# Substitutions in a nanobody designed against TsaE

The target is tRNA threonylcarbamoyladenosine biosynthesis protein TsaE from Cyclobacteriaceae.

Target sequence: MKIIQCESLPQIDNVAKEVIGYCEGQRIWVFKGEMGAGKTTLIKAISRHFGIVDLVSSPTFSLVNEYHNSKNEVFYHFDFYRIEDPEEVLEIGIDEYLYSGNLCWLEWAEKIAEYLPLDFALISIRVNEGGSRTISLEKFVKGERNG

Starting nanobody, numbered sequentially along the chain: QVQLVESGGGLVQPGGSLRLSCAASGFSFSSERNLTLGWFRQAPGQGLEAVAAISARGGSTYYADSVKGRFTISRDNSKNTLYLQMNSLRAEDTAVYYCAADKLVFSVSPIAYDYWGQGTLVTVSS

Co-folded model of the target and the binder:
Amino acid sequence: MKIIQCESLPQIDNVAKEVIGYCEGQRIWVFKGEMGAGKTTLIKAISRHFGIVDLVSSPTFSLVNEYHNSKNEVFYHFDFYRIEDPEEVLEIGIDEYLYSGNLCWLEWAEKIAEYLPLDFALISIRVNEGGSRTISLEKFVKGERNG
Amino acid sequence: QVQLVESGGGLVQPGGSLRLSCAASGFSFSSERNLTLGWFRQAPGQGLEAVAAISARGGSTYYADSVKGRFTISRDNSKNTLYLQMNSLRAEDTAVYYCAADKLVFSVSPIAYDYWGQGTLVTVSS
Repeated sequence: MKIIQCESLPQIDNVAKEVIGYCEGQRIWVFKGEMGAGKTTLIKAISRHFGIVDLVSSPTFSLVNEYHNSKNEVFYHFDFYRIEDPEEVLEIGIDEYLYSGNLCWLEWAEKIAEYLPLDFALISIRVNEGGSRTISLEKFVKGERNG
Repeated sequence: QVQLVESGGGLVQPGGSLRLSCAASGFSFSSERNLTLGWFRQAPGQGLEAVAAISARGGSTYYADSVKGRFTISRDNSKNTLYLQMNSLRAEDTAVYYCAADKLVFSVSPIAYDYWGQGTLVTVSS
């Protein structure tokens, strides 16, 4: 487990670098935090480090956005906030994305917990009193915490 | 609404024992297939520390090194209750103990837990 303190928004690019370094080797990155905690903001910062040229925004209504960088690498960004029945993700063929080998960023993955792969990184964001953020990083392999 | 309510805290002598309980309402341990439950503690002036956690999947458990062999986490899904048996208590075990729940995955990070109880004070003193 790794803990990162983010005192203000200007620090977000350094936080993104630390997240990328820690989550290396995991294809599924789960972002957990309350509404407004900064999940999409952190994903935007991460996307800049990967050289993504698309506009990055939360796909709350579309469930998934597909991004590319200048090297034609593919990235998937999910937001499951509006999911009421986890089986809804079968309609979009969720396994084609999650098992594609491409990097996947998931917001609100607890909504589809039974479809989450056993190998993933967990990025948890807490809003502190005063507005700063604390981020924790964990890795899971074969459904077990690695560390 | 989901609620977690701790009980069983109190004053105890070094070497003594306590059993903490955490009663849940607003959801069922039996119906939440990915439900992870944990005990966290906070000593005065300290941050939250993971004490023990138990996963629904495969029955996996975690214990902090400071409590291994002394504390036992367990859950009774039929009673919607999480337990912490604390044996051979030491002065450094003095803290407010919190029950926590999460529906995603086994974690030792307090930041990852969505549902929290109010805490119960355990004081280990002569």

All structures and binding effects described here are predicted by computer rather than measured in a laboratory.

## V108R

Q: Binder V108, in CDR3, has a backbone hydrogen bond with target E138 and rests against target R145. Does V108R make the association less stable?

A: Yes, it is predicted to be less stable. No reliable bound arrangement emerges, possibly because the new arginine repels target R145.

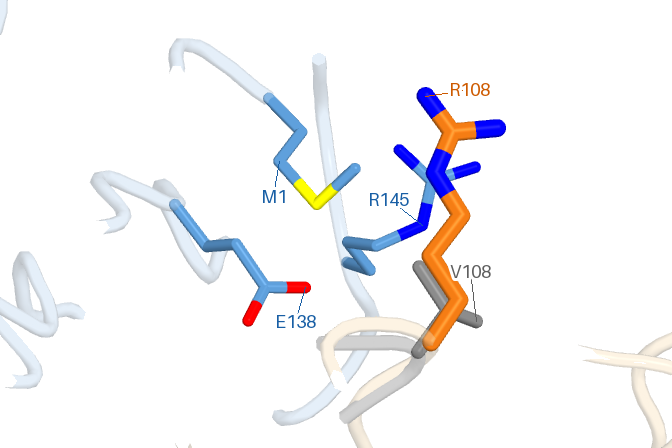
V108R near target M1, E138 and R145, with the old side chain gray, the new one orange and target residues blue. These views use one predicted model apiece and draw its polar contacts as dashes; some don't hold up in repeat predictions, and the text doesn't count them.

## F106I

Q: Binder F106 only grazes target F140 and R145. Is binding worse or better with F106I?

A: Predicted binding is better, and F106I enters the parent sequence. I106 just brushes target F140, while binder V108 gains target M1 and binder L104 loses target A109. The smaller side chain may let the loop settle differently.

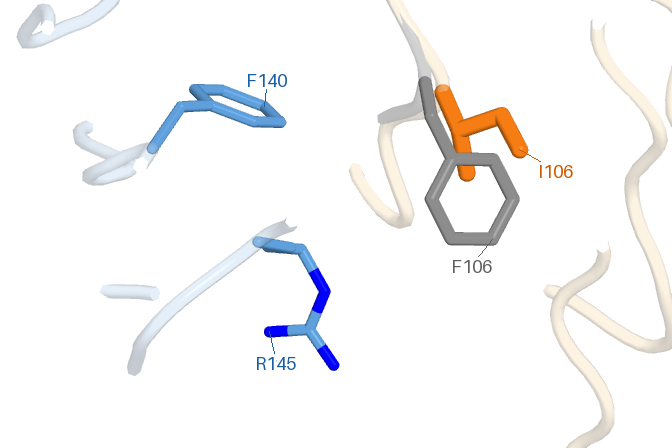
F106I beside target F140 and R145.

## I111K

Q: Binder I111 lies against target S124, I125, R126 and T134. Is the I111K variant worse at binding than the parent sequence?

A: Yes, it is predicted to be far worse, and cannot be placed with confidence. Lysine probably disrupts nonpolar packing while bringing positive charge near target R126.

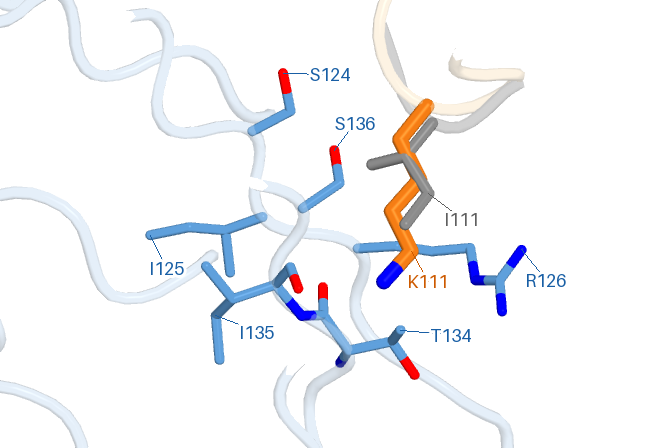
I111K overlaid on the parent's pose, by target S124, I125, R126 and T134.

## I106L/I111L

Q: Binder I106 brushes target F140, and binder I111 covers target S124, I125, R126 and T134. If I106L/I111L is made, does binding suffer?

A: No, predicted binding improves, and both substitutions are kept. L106 grazes target F140 and R145, while L111 trades target I125 for I135. Leucine's shape may fit better at either site, but this trial cannot say which.

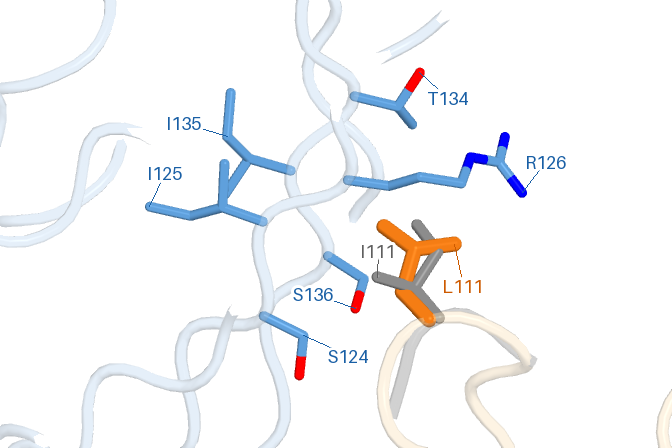
I111L among target S124, I125, R126, T134 and I135.

## N34S

Q: Binder N34, in CDR1, sits against target A113. Does N34S make this a better binder?

A: No, a worse one in the prediction. S34 only skims target A113 and E114, so serine may be too short to lean on this helix.

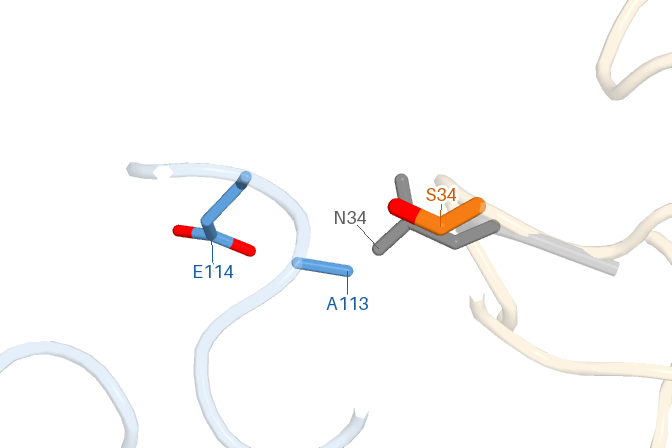
N34S beside target A113 and E114.

## K103V/S107F

Q: Binder K103 lightly contacts target E110 and A113, and binder S107 hydrogen-bonds to target E138. Does K103V/S107F make the association less stable?

A: Yes, the modelled association is far less stable, with no dependable placement. Phenylalanine lacks serine's hydroxyl, and valine removes a positive charge near target E110. Either could be responsible.

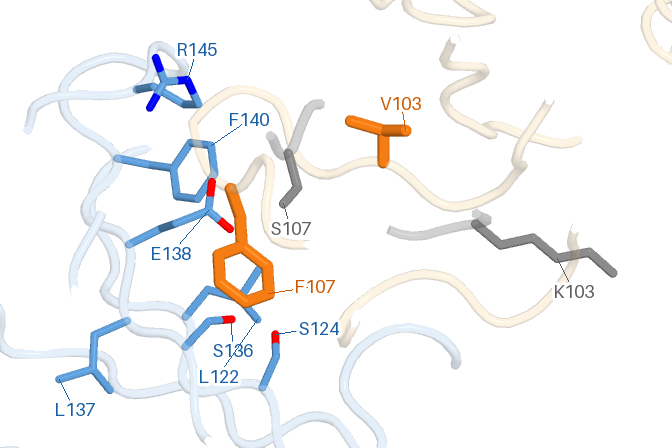
K103V/S107F overlaid on the parent's pose, with target L122, S136, E138 and F140.

## V105M/L106Q

Q: Binder V105 nestles against target F120 and F140, and binder L106 grazes target F140 and R145. Is binding worse or better with V105M/L106Q?

A: Predicted binding is much worse. M105 adds target L118 and G143, and Q106 keeps the light contacts. Binder R57 gains hydrogen bonds to the backbone of target L116 and P117, while binder L104 loses target A113. These mostly added contacts do not explain the drop.

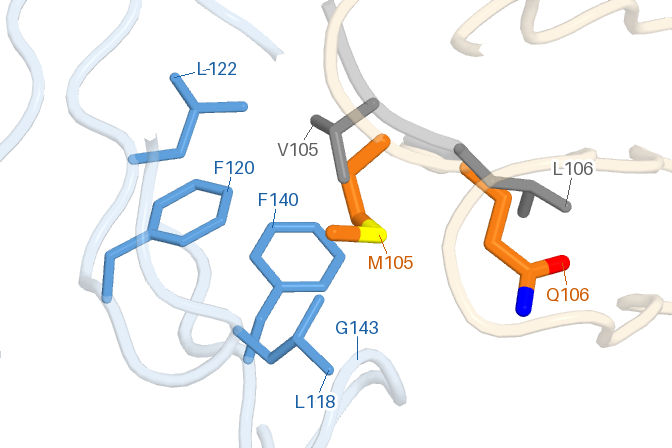
V105M/L106Q with target L118, F120, F140 and G143.

## L104I/S109N

Q: Binder L104 presses against target K32, E110 and A113, and binder S109 hydrogen-bonds to target S136. Is the L104I/S109N variant worse at binding than the parent sequence?

A: Yes, it is computed to be far worse, and its position is uncertain. Isoleucine's branching may alter packing, or asparagine may be too long to preserve serine's hydrogen bond.

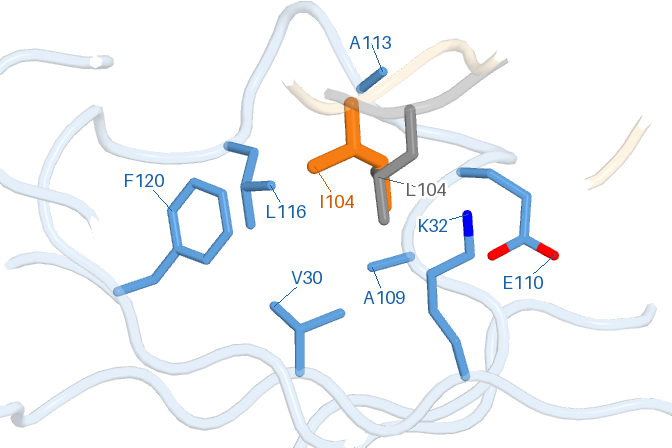
L104I near target K32, E110, A113 and F120.

## G58S/D102N

Q: Binder G58, in CDR2, has no lasting target contact, while binder D102 forms a salt bridge with target K32. If G58S/D102N is made, does binding suffer?

A: No, it is predicted to improve, and both substitutions join the parent sequence. Neither new residue holds a steady contact, but binder L111 gains target I125 and binder A112 now meets target K32. This packing may outweigh the lost salt bridge, though neither substitution can be credited alone.

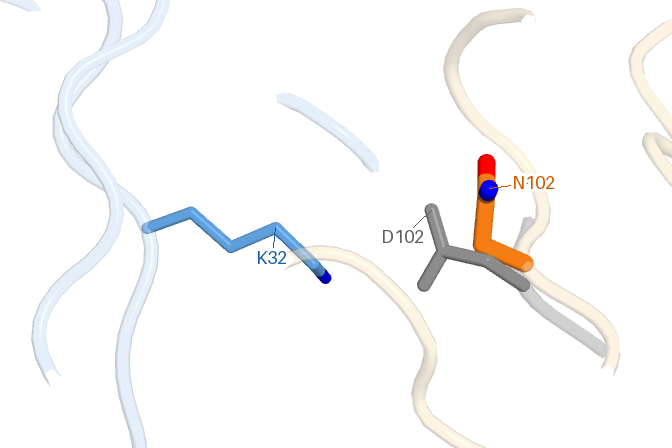
D102N beside target K32.

## L111V/Y113W

Q: Binder L111 covers target S124, I125, R126, T134 and I135, and binder Y113 skims target K32. Does L111V/Y113W make this a better binder?

A: No, it is predicted to be a worse one. V111 gains target S136 but loses T134 and I135, and W113 has no persistent contact. Valine may be too short for the patch, although tryptophan could also contribute.

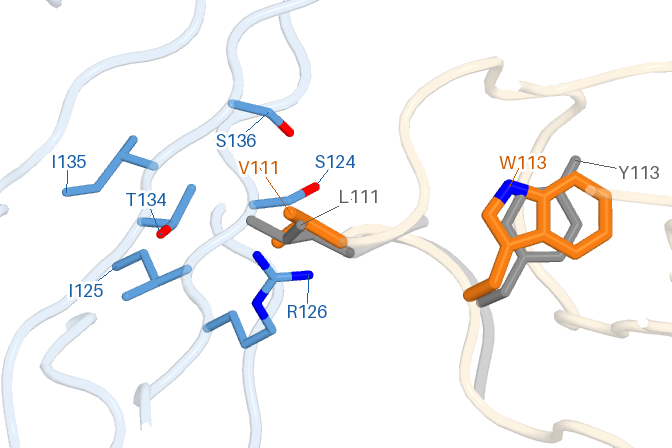
L111V/Y113W with target S124, R126, T134, I135 and S136.

## L106I/L111H

Q: Binder L106 brushes target F140 and R145, and binder L111 spans target S124 to R126, T134 and I135. Does L106I/L111H make the association less stable?

A: Yes, far less stable in the model. I106 keeps the light contacts, H111 retains only target R126, and binder R57 gains a hydrogen bond to the backbone of target L116. The polar histidine is the likelier cause, since an earlier parent tolerates I106.

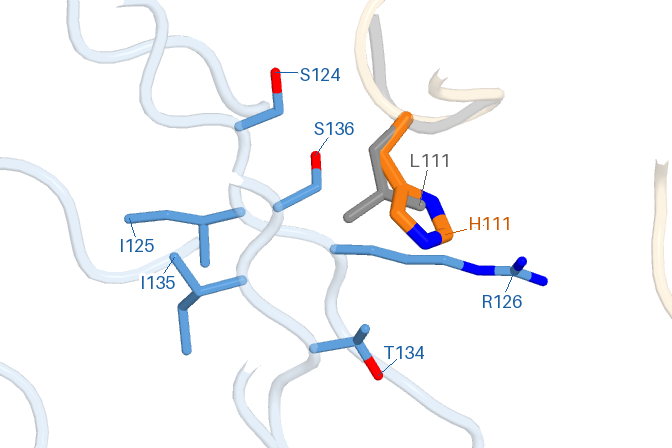
L111H among target S124, I125, R126, T134 and I135.

## A112W

Q: Binder A112 rests against target K32. Is binding worse or better with A112W?

A: Binding is expected to be much worse, and no convincing complex forms in the model. Tryptophan probably overfills a space suited to alanine's methyl group.

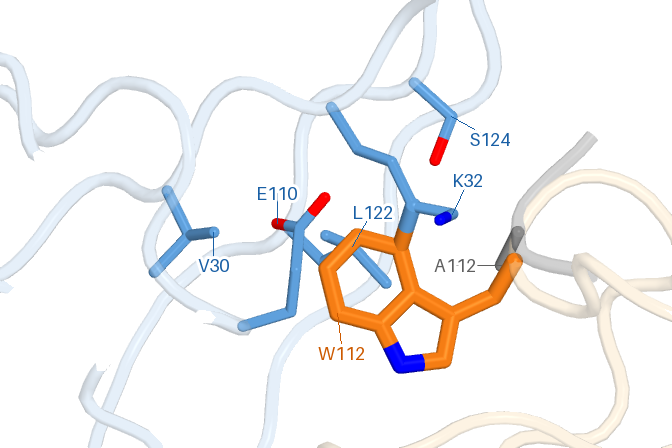
A112W near target V30, K32, E110 and L122.

## V105W/S109K

Q: Binder V105 contacts target F120 and F140, and binder S109 hydrogen-bonds to target S136. Is the V105W/S109K variant worse at binding than the parent sequence?

A: Yes, predicted binding is far worse, with no trustworthy bound geometry. Both replacements are much larger, so either might push the loop off the target's strands.

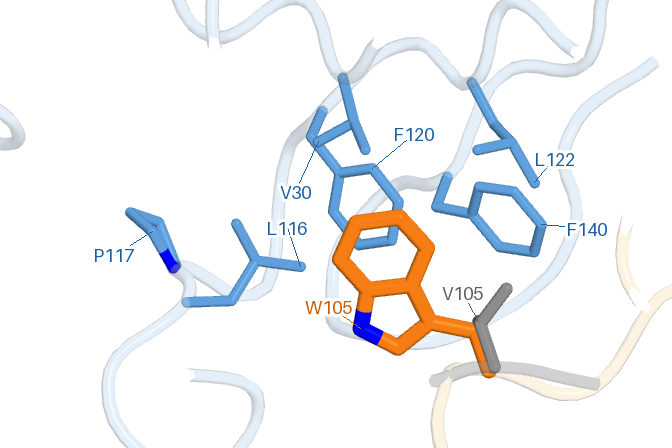
V105W overlaid on the parent's pose, by target F120, L122 and F140.

## S107W/V108M

Q: Binder S107 and V108 both hydrogen-bond to target E138, and V108 also leans on target R145. If S107W/V108M is made, does binding suffer?

A: Yes, computed binding suffers greatly, and the binder finds no clear position. As in K103V/S107F, an aromatic ring replaces a hydrogen-bonding hydroxyl. That suggests a shared cause, though methionine may also matter.

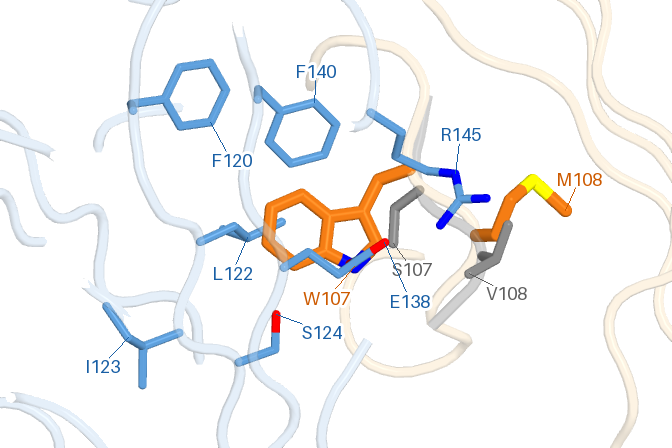
S107W/V108M overlaid on the parent's pose, with target L122, E138, F140 and R145.

## N34S/L104I

Q: Binder N34 sits against target A113, and binder L104 now against target E110. Does N34S/L104I make this a better binder?

A: No, the prediction is a worse one. S34 only skims target A113 and E114. I104 meets target K32, E110 and F120, but binder L111 loses target I125 and binder A112 loses target K32. N34S, unfavorable alone, may account for the decline. The complex survives with I104 here, which points tentatively to S109N as the larger problem in L104I/S109N.

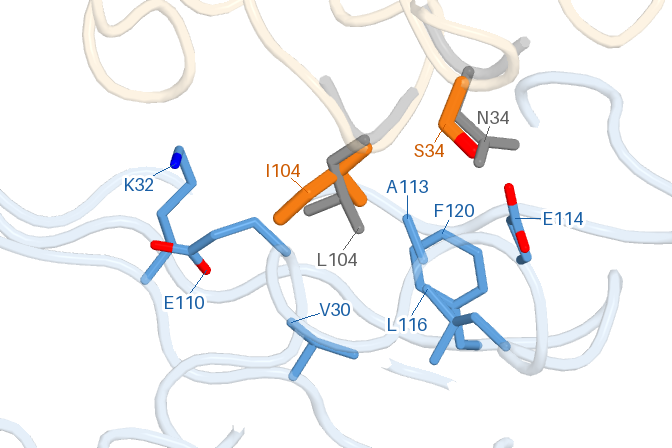
N34S/L104I with target K32, E110, A113, E114 and F120.

## L111I

Q: Binder L111 lies across target S124, I125, R126, T134 and I135. Does L111I make the association less stable?

A: No, predicted stability is about the same, and the parent sequence keeps L111. I111 retains all these contacts except target I135. The two side chains seem interchangeable, hinting that the earlier I106L/I111L gain owes more to position 106.

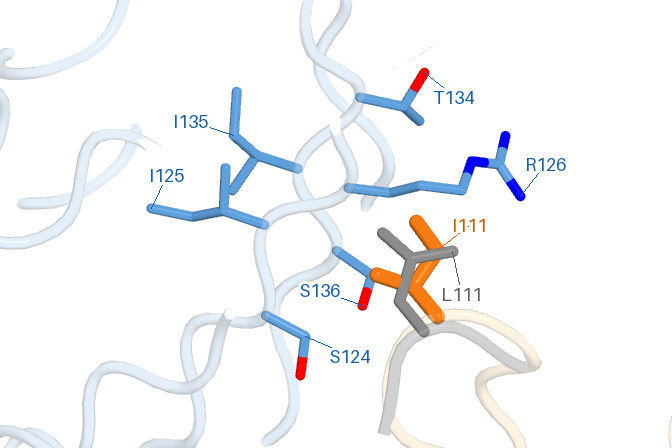
L111I among target S124, I125, R126, T134 and I135.

## What the predictions favor

The best design carries G58S/D102N/F106L/I111L and is predicted to bind far better than the starting nanobody, with a confidently modelled interface.

Final sequence: QVQLVESGGGLVQPGGSLRLSCAASGFSFSSERNLTLGWFRQAPGQGLEAVAAISARSGSTYYADSVKGRFTISRDNSKNTLYLQMNSLRAEDTAVYYCAANKLVLSVSPLAYDYWGQGTLVTVSS

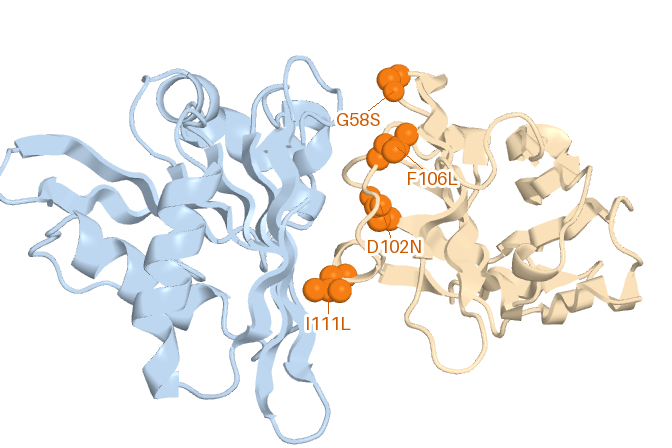
The final complex, with the target pale blue, the binder pale orange and side chains that differ from the start as orange spheres.

The predictions favor a CDR3 that combines medium-sized nonpolar side chains with small hydrogen-bonding ones along the target's strands. Binder V105 meets target F120 and F140, and leucine or isoleucine at binder position 111 covers the patch around target S124, R126 and T134. Between them, binder S107 and V108 hydrogen-bond to target E138, and binder S109 to target S136. At the lightly engaged binder position 106, an aliphatic side chain is preferred to phenylalanine.

On the helical side, binder N34 and L104 rest on target A113 and E110, respectively. Target K32 contacts the small binder A112 and keeps a salt bridge with binder D114, while the charge at binder position 102 appears dispensable.

In the binder, the predictions argue against positive charge at 108 or 111, tryptophan at 112 and serine at 34. Larger residues at 105, 107 or 109, and histidine or valine at 111, also look unfavorable, although that evidence comes only from paired substitutions.